# Side-chain requirements for a nanobody against a Streptomyces Imm1 family immunity protein

Target sequence: MVGEDGEHVESVLSVGVNSESGYGALIWWCEDASVERVAAAAGVEVAEHVWVSVNPSPPDRDPKVTSDPWCPSYFDRISALPLTEIRAAVEEYFRTGDGLRPSGIEWAKGNFNGEFYSDGK

Starting nanobody sequence: QVQLVESGGGSVQAGGSLRLSCAASGTTSRIKDVGWFRQAPGKEREGVAALYISRRQGYYADSVKGRFTVSLDNAKNTVYLQMNSLKPEDTALYYCAASRLVLTSGEDEEFYNYWGQGTQVTVSA

Computed backbone of the complex, before any changes:
């Protein structure tokens, strides 16, 4: 399912949810074609990395939010946000339509599988 | 706007096969995932399978794993659900749905933006 939208920032927002625990987590990145537009709007560092949600007050126990359903893995518990915050971020993403990271939560560098970036280890 | 139209439903005997189609039209460039859901009489709608468009990879509920396969024909903007070894408990109204999000827990209906009208599958013993 492919088309064109030449005036919009192309990005991916990935959402994991565990309704039983009441938590979710987010991954965001811009597509290669939009790197210049994202860099102009939000900075080069934002445009060049994959970003994973951060909860400054994470749950004590792993809420088991799936990050990759094929080789099942989970987001780190410090990525996990209450579902109310997940819904608000998704709503913002669609309402603004600009494709940028939702602004109401904290983000850290990570990978497409939801793991935080591990520099040089 | 995106419109989704399901087809390929029908009646089949247990052990048979059907292929459902979900044809998409409109502004489809932002669709990241397509999911298949089903609702049997008197039950809540449940996720059956999902296709991550960019990865061309499928995810399946345990009850259908090994029997159902999702695939994409990008040229036709159509996602397929191949259903093999059908059982009477697979009888349901089948819906396709599409999301502008990549969903790692593809069974949650809340984050699907667009829905088809459904196509009936009936499997007789």
């Amino acid at each position: 399912m492919v088309g064109e939208d030449g005036e919009h920032v192309e990005s991916v927002l990935s959402v994991g949810v565990n309704s039983e625990s009441g938590y979710g987590a987010l991954i965001w990145w811009c597509e290669d074609a939009s790197v210049e537009r994202v860099a102009a709007a939000a900075g080069v560092e934002v445009a060049e990395h994959v970003w994973v949600s951060v909860n400054p007050s994470p749950p004590d126990r792993d809420p088991k939010v799936t990050s990759d359903p094929w080789c099942p893995s989970y987001f780190d518990r410090i990525s996990a946000l209450p579902l109310t915050e997940i819904r608000a971020a998704v709503e913002e993403y669609f309402r603004t339509g600009d494709g940028l990271r939702p602004s109401g939560i904290e983000w850290a560098k990570g990978n497409f599988n939801g793991e935080f970036y591990s520099d040089g280890k | 706007q995106v419109q989704l139209v399901e087809s390929g439903g029908g009646s089949v005997q247990a052990g048979g096969s059907l292929r459902l189609s979900c044809a998409a039209s409109g502004t489809t460039s932002r669709i990241k995932d397509v999911g298949w859901f089903r609702q049997a009489p008197g039950k809540e709608r449940e996720g059956v399978a999902a296709l991550y468009i960019s990865r061309r990879q499928g995810y399946y509920a345990d009850s259908v794993k090994g029997r159902f396969t999702v695939s994409l024909d990008n040229a036709k903007n159509t996602v397929y659900l191949q259903m093999n070894s059908l059982k009477p408990e697979d009888t349901a109204l089948y819906y396709c749905a599409a999301s502008r999000l990549v969903l790692t827990s593809g069974e949650d209906e809340e984050f699907y933006n667009y829905w088809g009208q459904g196509t009936q599958v009936t499997v007789s013993a």

The site on this immunity protein combines a strand, a helix and a loop. In the starting complex, the binder's CDR3 pairs backbone to backbone with target strand residues L13 and V15, and rests against R87, V90, Y93 and F94 of the helix. CDR2 meets the target loop at P69 and W70, while CDR1 lies near the target's N-terminal segment. Residues are numbered sequentially along each chain, without an antibody numbering scheme.

All structures and binding effects described here are computed, and none is measured experimentally. Each step makes one substitution in the parent, the best design so far, and is judged against it.

## The CDR1 edge and the CDR3 face

The first step, E109Q in CDR3, leaves the ranking essentially unchanged. Neither glutamate nor glutamine holds a steady contact with the target, and binder Y52 and G58 let go of target W70 at no evident cost. The starting design remains the parent.

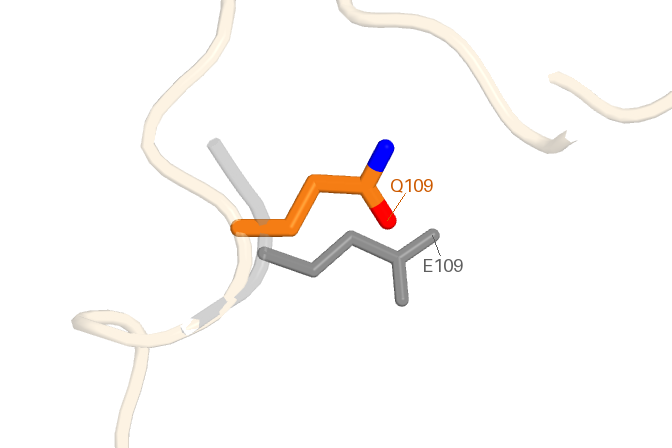
E109Q, with the old side chain gray and the new one orange; target residues, blue in close-ups, are too distant to appear here. Throughout, dashed lines are the polar contacts of just the one model drawn; the text follows the consensus of the predictions, so the two can differ.

R30N in CDR1 is predicted to be tolerated, without benefit, and is not kept. Arginine forms a salt bridge with target D5 and lies against H8, whereas asparagine only grazes E10. That salt bridge therefore seems dispensable.

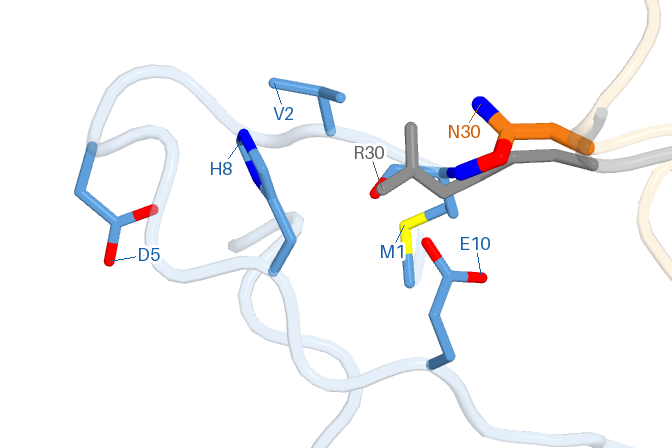
R30N beside target M1, V2, D5, H8 and E10.

L101F in CDR3 underperforms severely in silico and is discarded. Leucine sits between the target's strand (L13, V15) and helix (V90, Y93, F94). Phenylalanine keeps these partners except F94, which binder Y114 now touches. The rigid, larger ring probably fits this hydrophobic recess less well than a branched aliphatic chain.

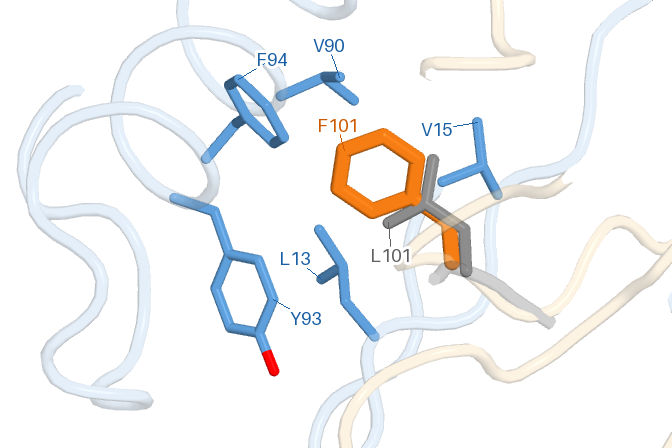
L101F among target L13, V15, V90, Y93 and F94.

D33F in CDR1 is expected to enhance affinity greatly, and this variant becomes the parent. Aspartate has no steady partner, and phenylalanine merely brushes target P69, so direct contact explains little. The surroundings do rearrange: binder A50 and A61 replace Y52 and Q57 against target W70, binder I53 reaches target M1, and binder K32 loses its salt bridge to target E31. Exchanging a charge for a hydrophobic ring may help the binder settle against the nonpolar P69 and W70.

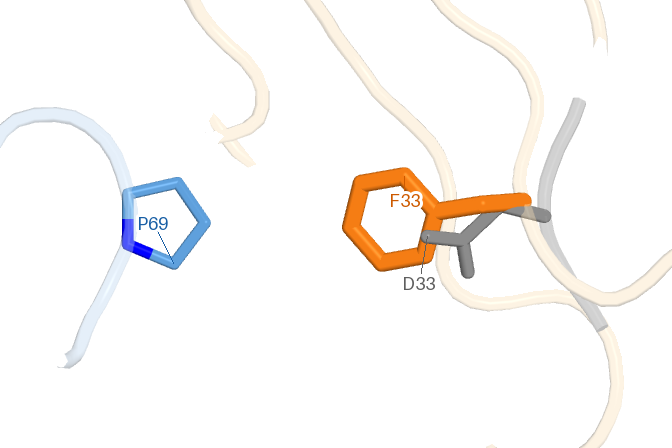
D33F next to target P69.

With S29M, also in CDR1, the design ranks level with its new parent, which is retained. Serine lies against target G3 and shares a backbone hydrogen bond with it; methionine has no lasting contact. Binder contacts with target M1 also lapse, perhaps offset by a salt bridge from binder R30 to target E10 and a hydrogen bond from binder K32 to the target's S11 backbone.

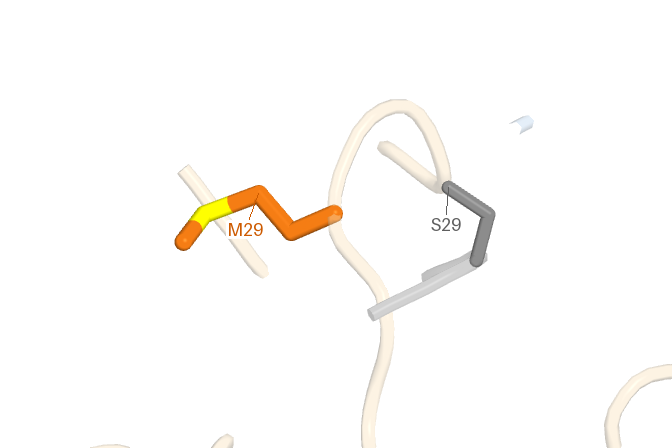
S29M, with the old binder superimposed on the new pose and no target residue near enough to draw.

The predicted effect of R100L in CDR3 is neutral, so arginine stays. Both side chains rest on target F94, which suggests that this contact uses arginine's hydrocarbon stem and has little need of its charge.

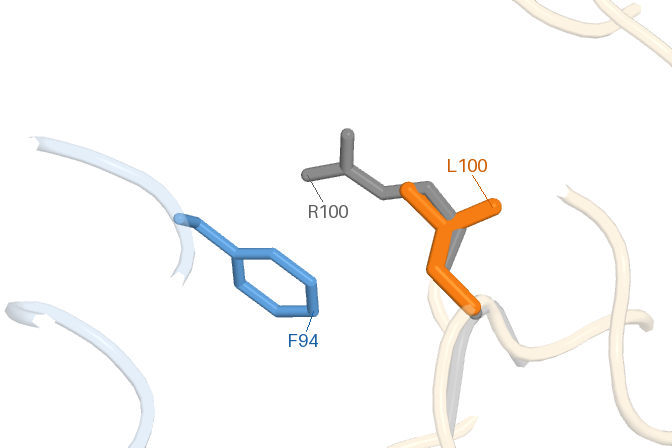
R100L alongside target F94.

## Around the target strand and N-terminus

S105Y in CDR3 is predicted to be strongly damaging and is rejected. Serine fits against target G16 and V17 and hydrogen-bonds to the V17 backbone. Tyrosine gives up these interactions to lie on target T66, while binder A50, Y59 and A61 lose target W70. A bulky ring apparently cannot place its hydroxyl so close to the strand.

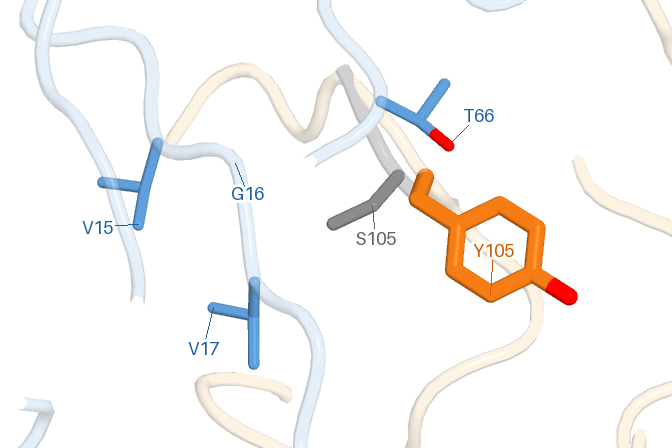
S105Y with target V15, G16, V17 and T66.

S29G in CDR1 neither outperforms nor underperforms in silico, and the parent stands. Glycine loses serine's backbone hydrogen bond to target G3 and only skims M1 and G3. As with methionine, the bond appears to matter little.

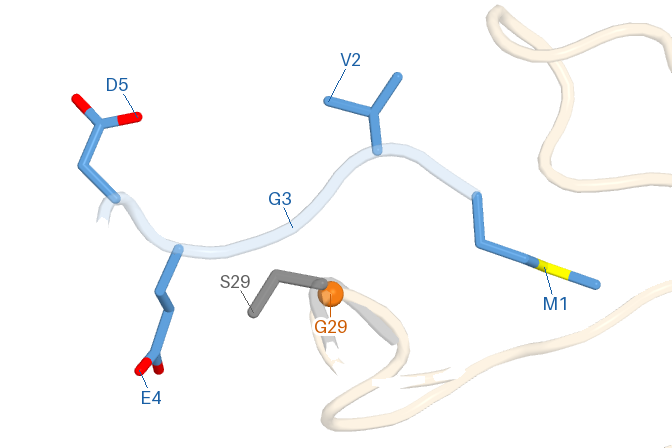
S29G near target M1, V2, G3, E4 and D5.

Nearby, I31S is expected to leave affinity much as it is and is not adopted. Isoleucine touches target M1, whereas serine has no stable partner, and binder V34, I53 and N74 release M1 as well. The target's N-terminus thus seems a poor anchor.

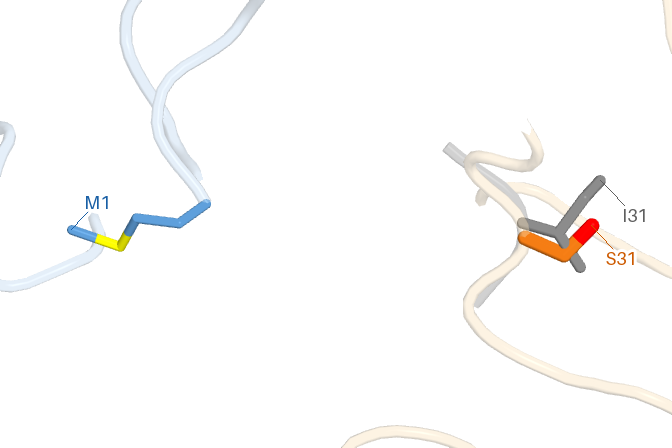
I31S and target M1.

S105Q in CDR3 ranks lower than the parent, so serine is kept. Glutamine makes only glancing contact with target V17 and T66, and the hydrogen bond to the V17 backbone disappears. Taken with tyrosine, this implies that polarity is insufficient here and that the side chain must also be short.

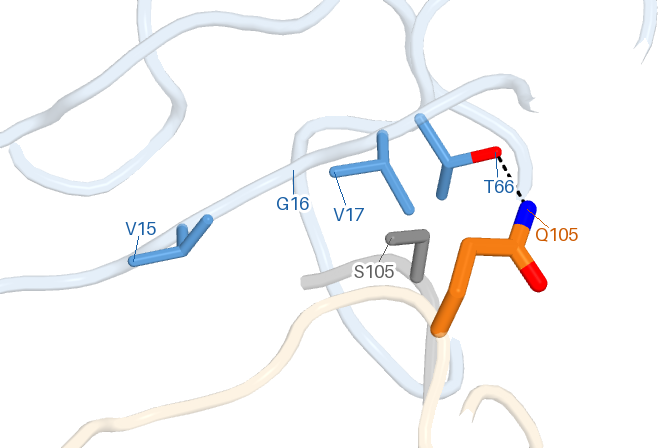
S105Q with target V15, G16, V17 and T66.

## CDR2, its neighbours and the target helix

For Y52W in CDR2, the predicted effect is negligible. The larger indole turns tyrosine's marginal touch on target W29 into real packing, while binder I31 and I53 lose target M1. The added aromatic contact brings no net advantage, and the parent is unchanged.

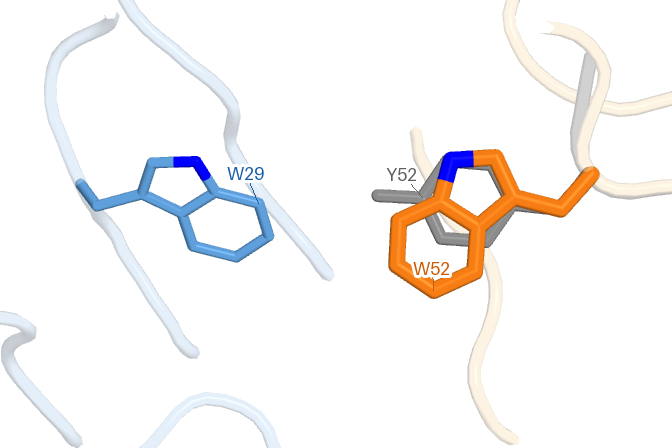
Y52W beside target W29.

T28E in CDR1 ranks about even with the parent and is set aside. Threonine scarcely reaches target M1, and glutamate finds no steady partner for its charge. Binder I31, V34 and I53 detach from M1, again without apparent penalty.

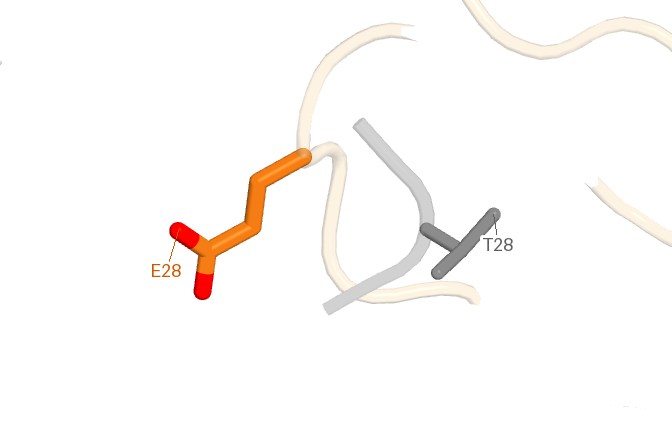
T28E, with the old binder overlaid on the new pose and no target residue within drawing range.

Y59L in CDR2 is predicted to be tolerated, though it is not carried forward. Leucine covers target P69 and W70 as tyrosine does. The pose shifts, bringing binder F33, Y52 and Q57 onto W70 as binder A50 leaves it. An aliphatic side chain seems adequate for this nonpolar patch.

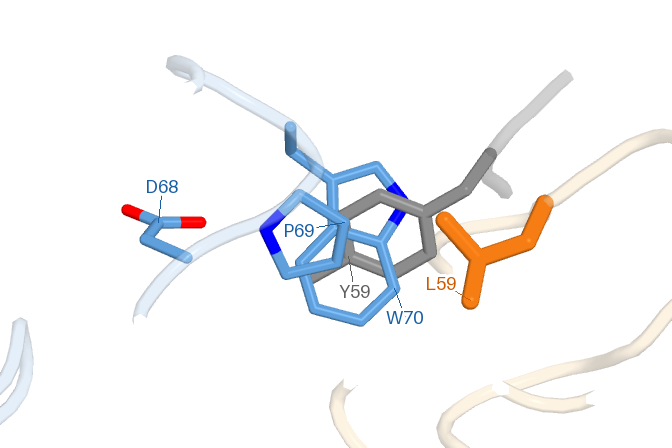
Y59L at target D68, P69 and W70.

F111I in CDR3 is expected to reduce affinity and is dropped. Phenylalanine spans target V15 and V17 on the strand and I86, R87 and V90 on the helix. Isoleucine retains only V17, presumably because it lacks the reach and surface to bridge the two.

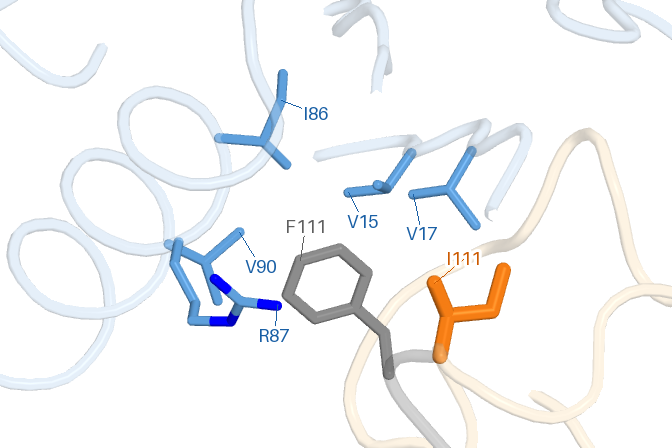
F111I among target V15, V17, I86, R87 and V90.

## The target loop and the interface margins

The predicted effect of Y59D in CDR2 is strongly negative, and tyrosine stays. Aspartate keeps contact with target W70 but loses P69, and the pose shifts. Since leucine also shifts the pose without harm, the likelier cause is lost hydrophobic surface, possibly compounded by a negative charge near target D68.

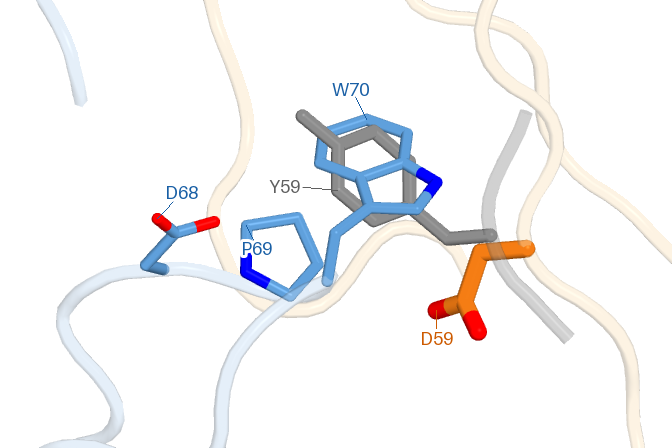
Y59D at target D68, P69 and W70.

I53V in CDR2 performs on a par with the parent in silico and does not replace it. The shorter valine holds on to target M1 but no longer reaches V2, consistent with a small role for the target's N-terminus.

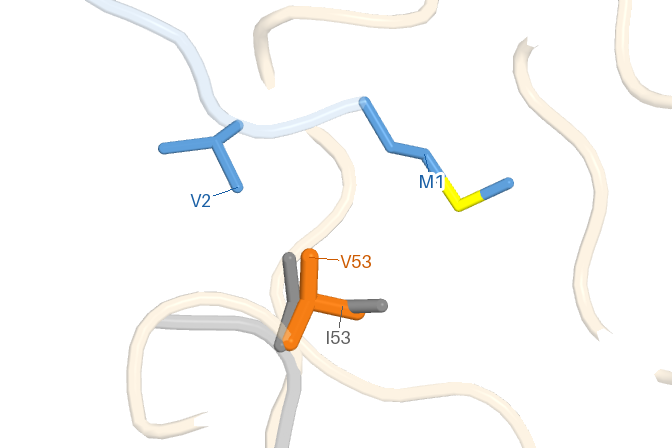
I53V beside target M1 and V2.

E109Q in CDR3, now made in the parent carrying D33F, outperforms that parent in silico and is adopted. Neither residue contacts the target steadily. Elsewhere, binder F33 settles onto target P69, and binder Y59 gains packing and a hydrogen bond with target D68, while binder I31 and V34 leave target M1 and binder A50 leaves target W70. Removing a negative charge may suit this acidic target, but the substitution is neutral in the first step. Any benefit thus appears indirect and dependent on context, and the contacts do not establish its cause.

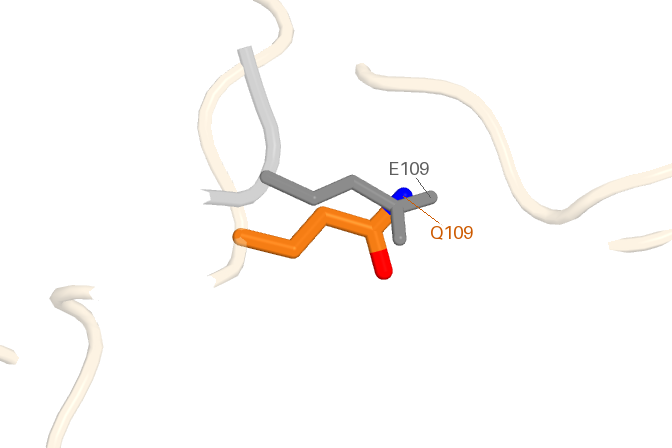
E109Q in the D33F background, with no target residue close enough to show.

## The interface as a whole

The best design carries D33F and E109Q. It ranks far higher than the starting nanobody, and its interface is predicted with confidence.

Final nanobody sequence: QVQLVESGGGSVQAGGSLRLSCAASGTTSRIKFVGWFRQAPGKEREGVAALYISRRQGYYADSVKGRFTVSLDNAKNTVYLQMNSLKPEDTALYYCAASRLVLTSGEDQEFYNYWGQGTQVTVSA

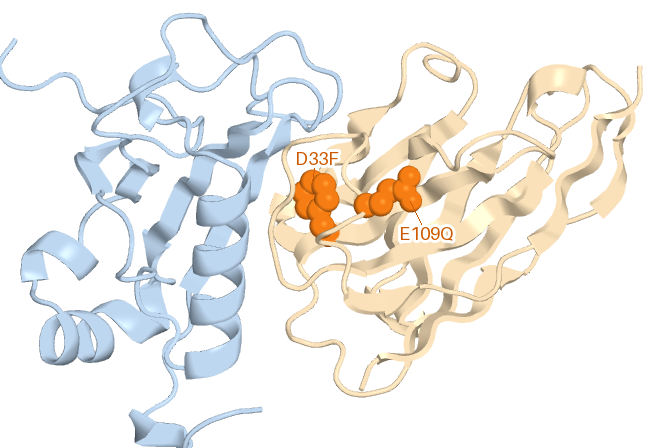
The whole final complex, with the target pale blue, the binder pale orange, and the side chains introduced by D33F and E109Q as orange spheres.

The predictions favor a CDR3 that follows the target strand and fills the space between strand and helix. This calls for leucine at binder position 101, a broad aromatic ring at 111, and a small hydrogen-bonding residue at 105. Binder V102 and T104 supply the backbone pairing, and E110 forms a salt bridge with target R87, although no substitution tests these positions.

Against the target's P69 and W70, the predictions favor hydrophobic surface: phenylalanine over aspartate at binder position 33, and tyrosine or leucine at 59. With F33 present, they also prefer glutamine to glutamate at 109. The substitutions tried at binder positions 28 to 31, 52, 53 and 100 make little computed difference, so contacts with the target's N-terminus seem a low priority. The changes to avoid, on these predictions, are an aromatic ring in place of L101, a long or bulky side chain at 105, a shorter branched one at 111, and aspartate facing the target loop.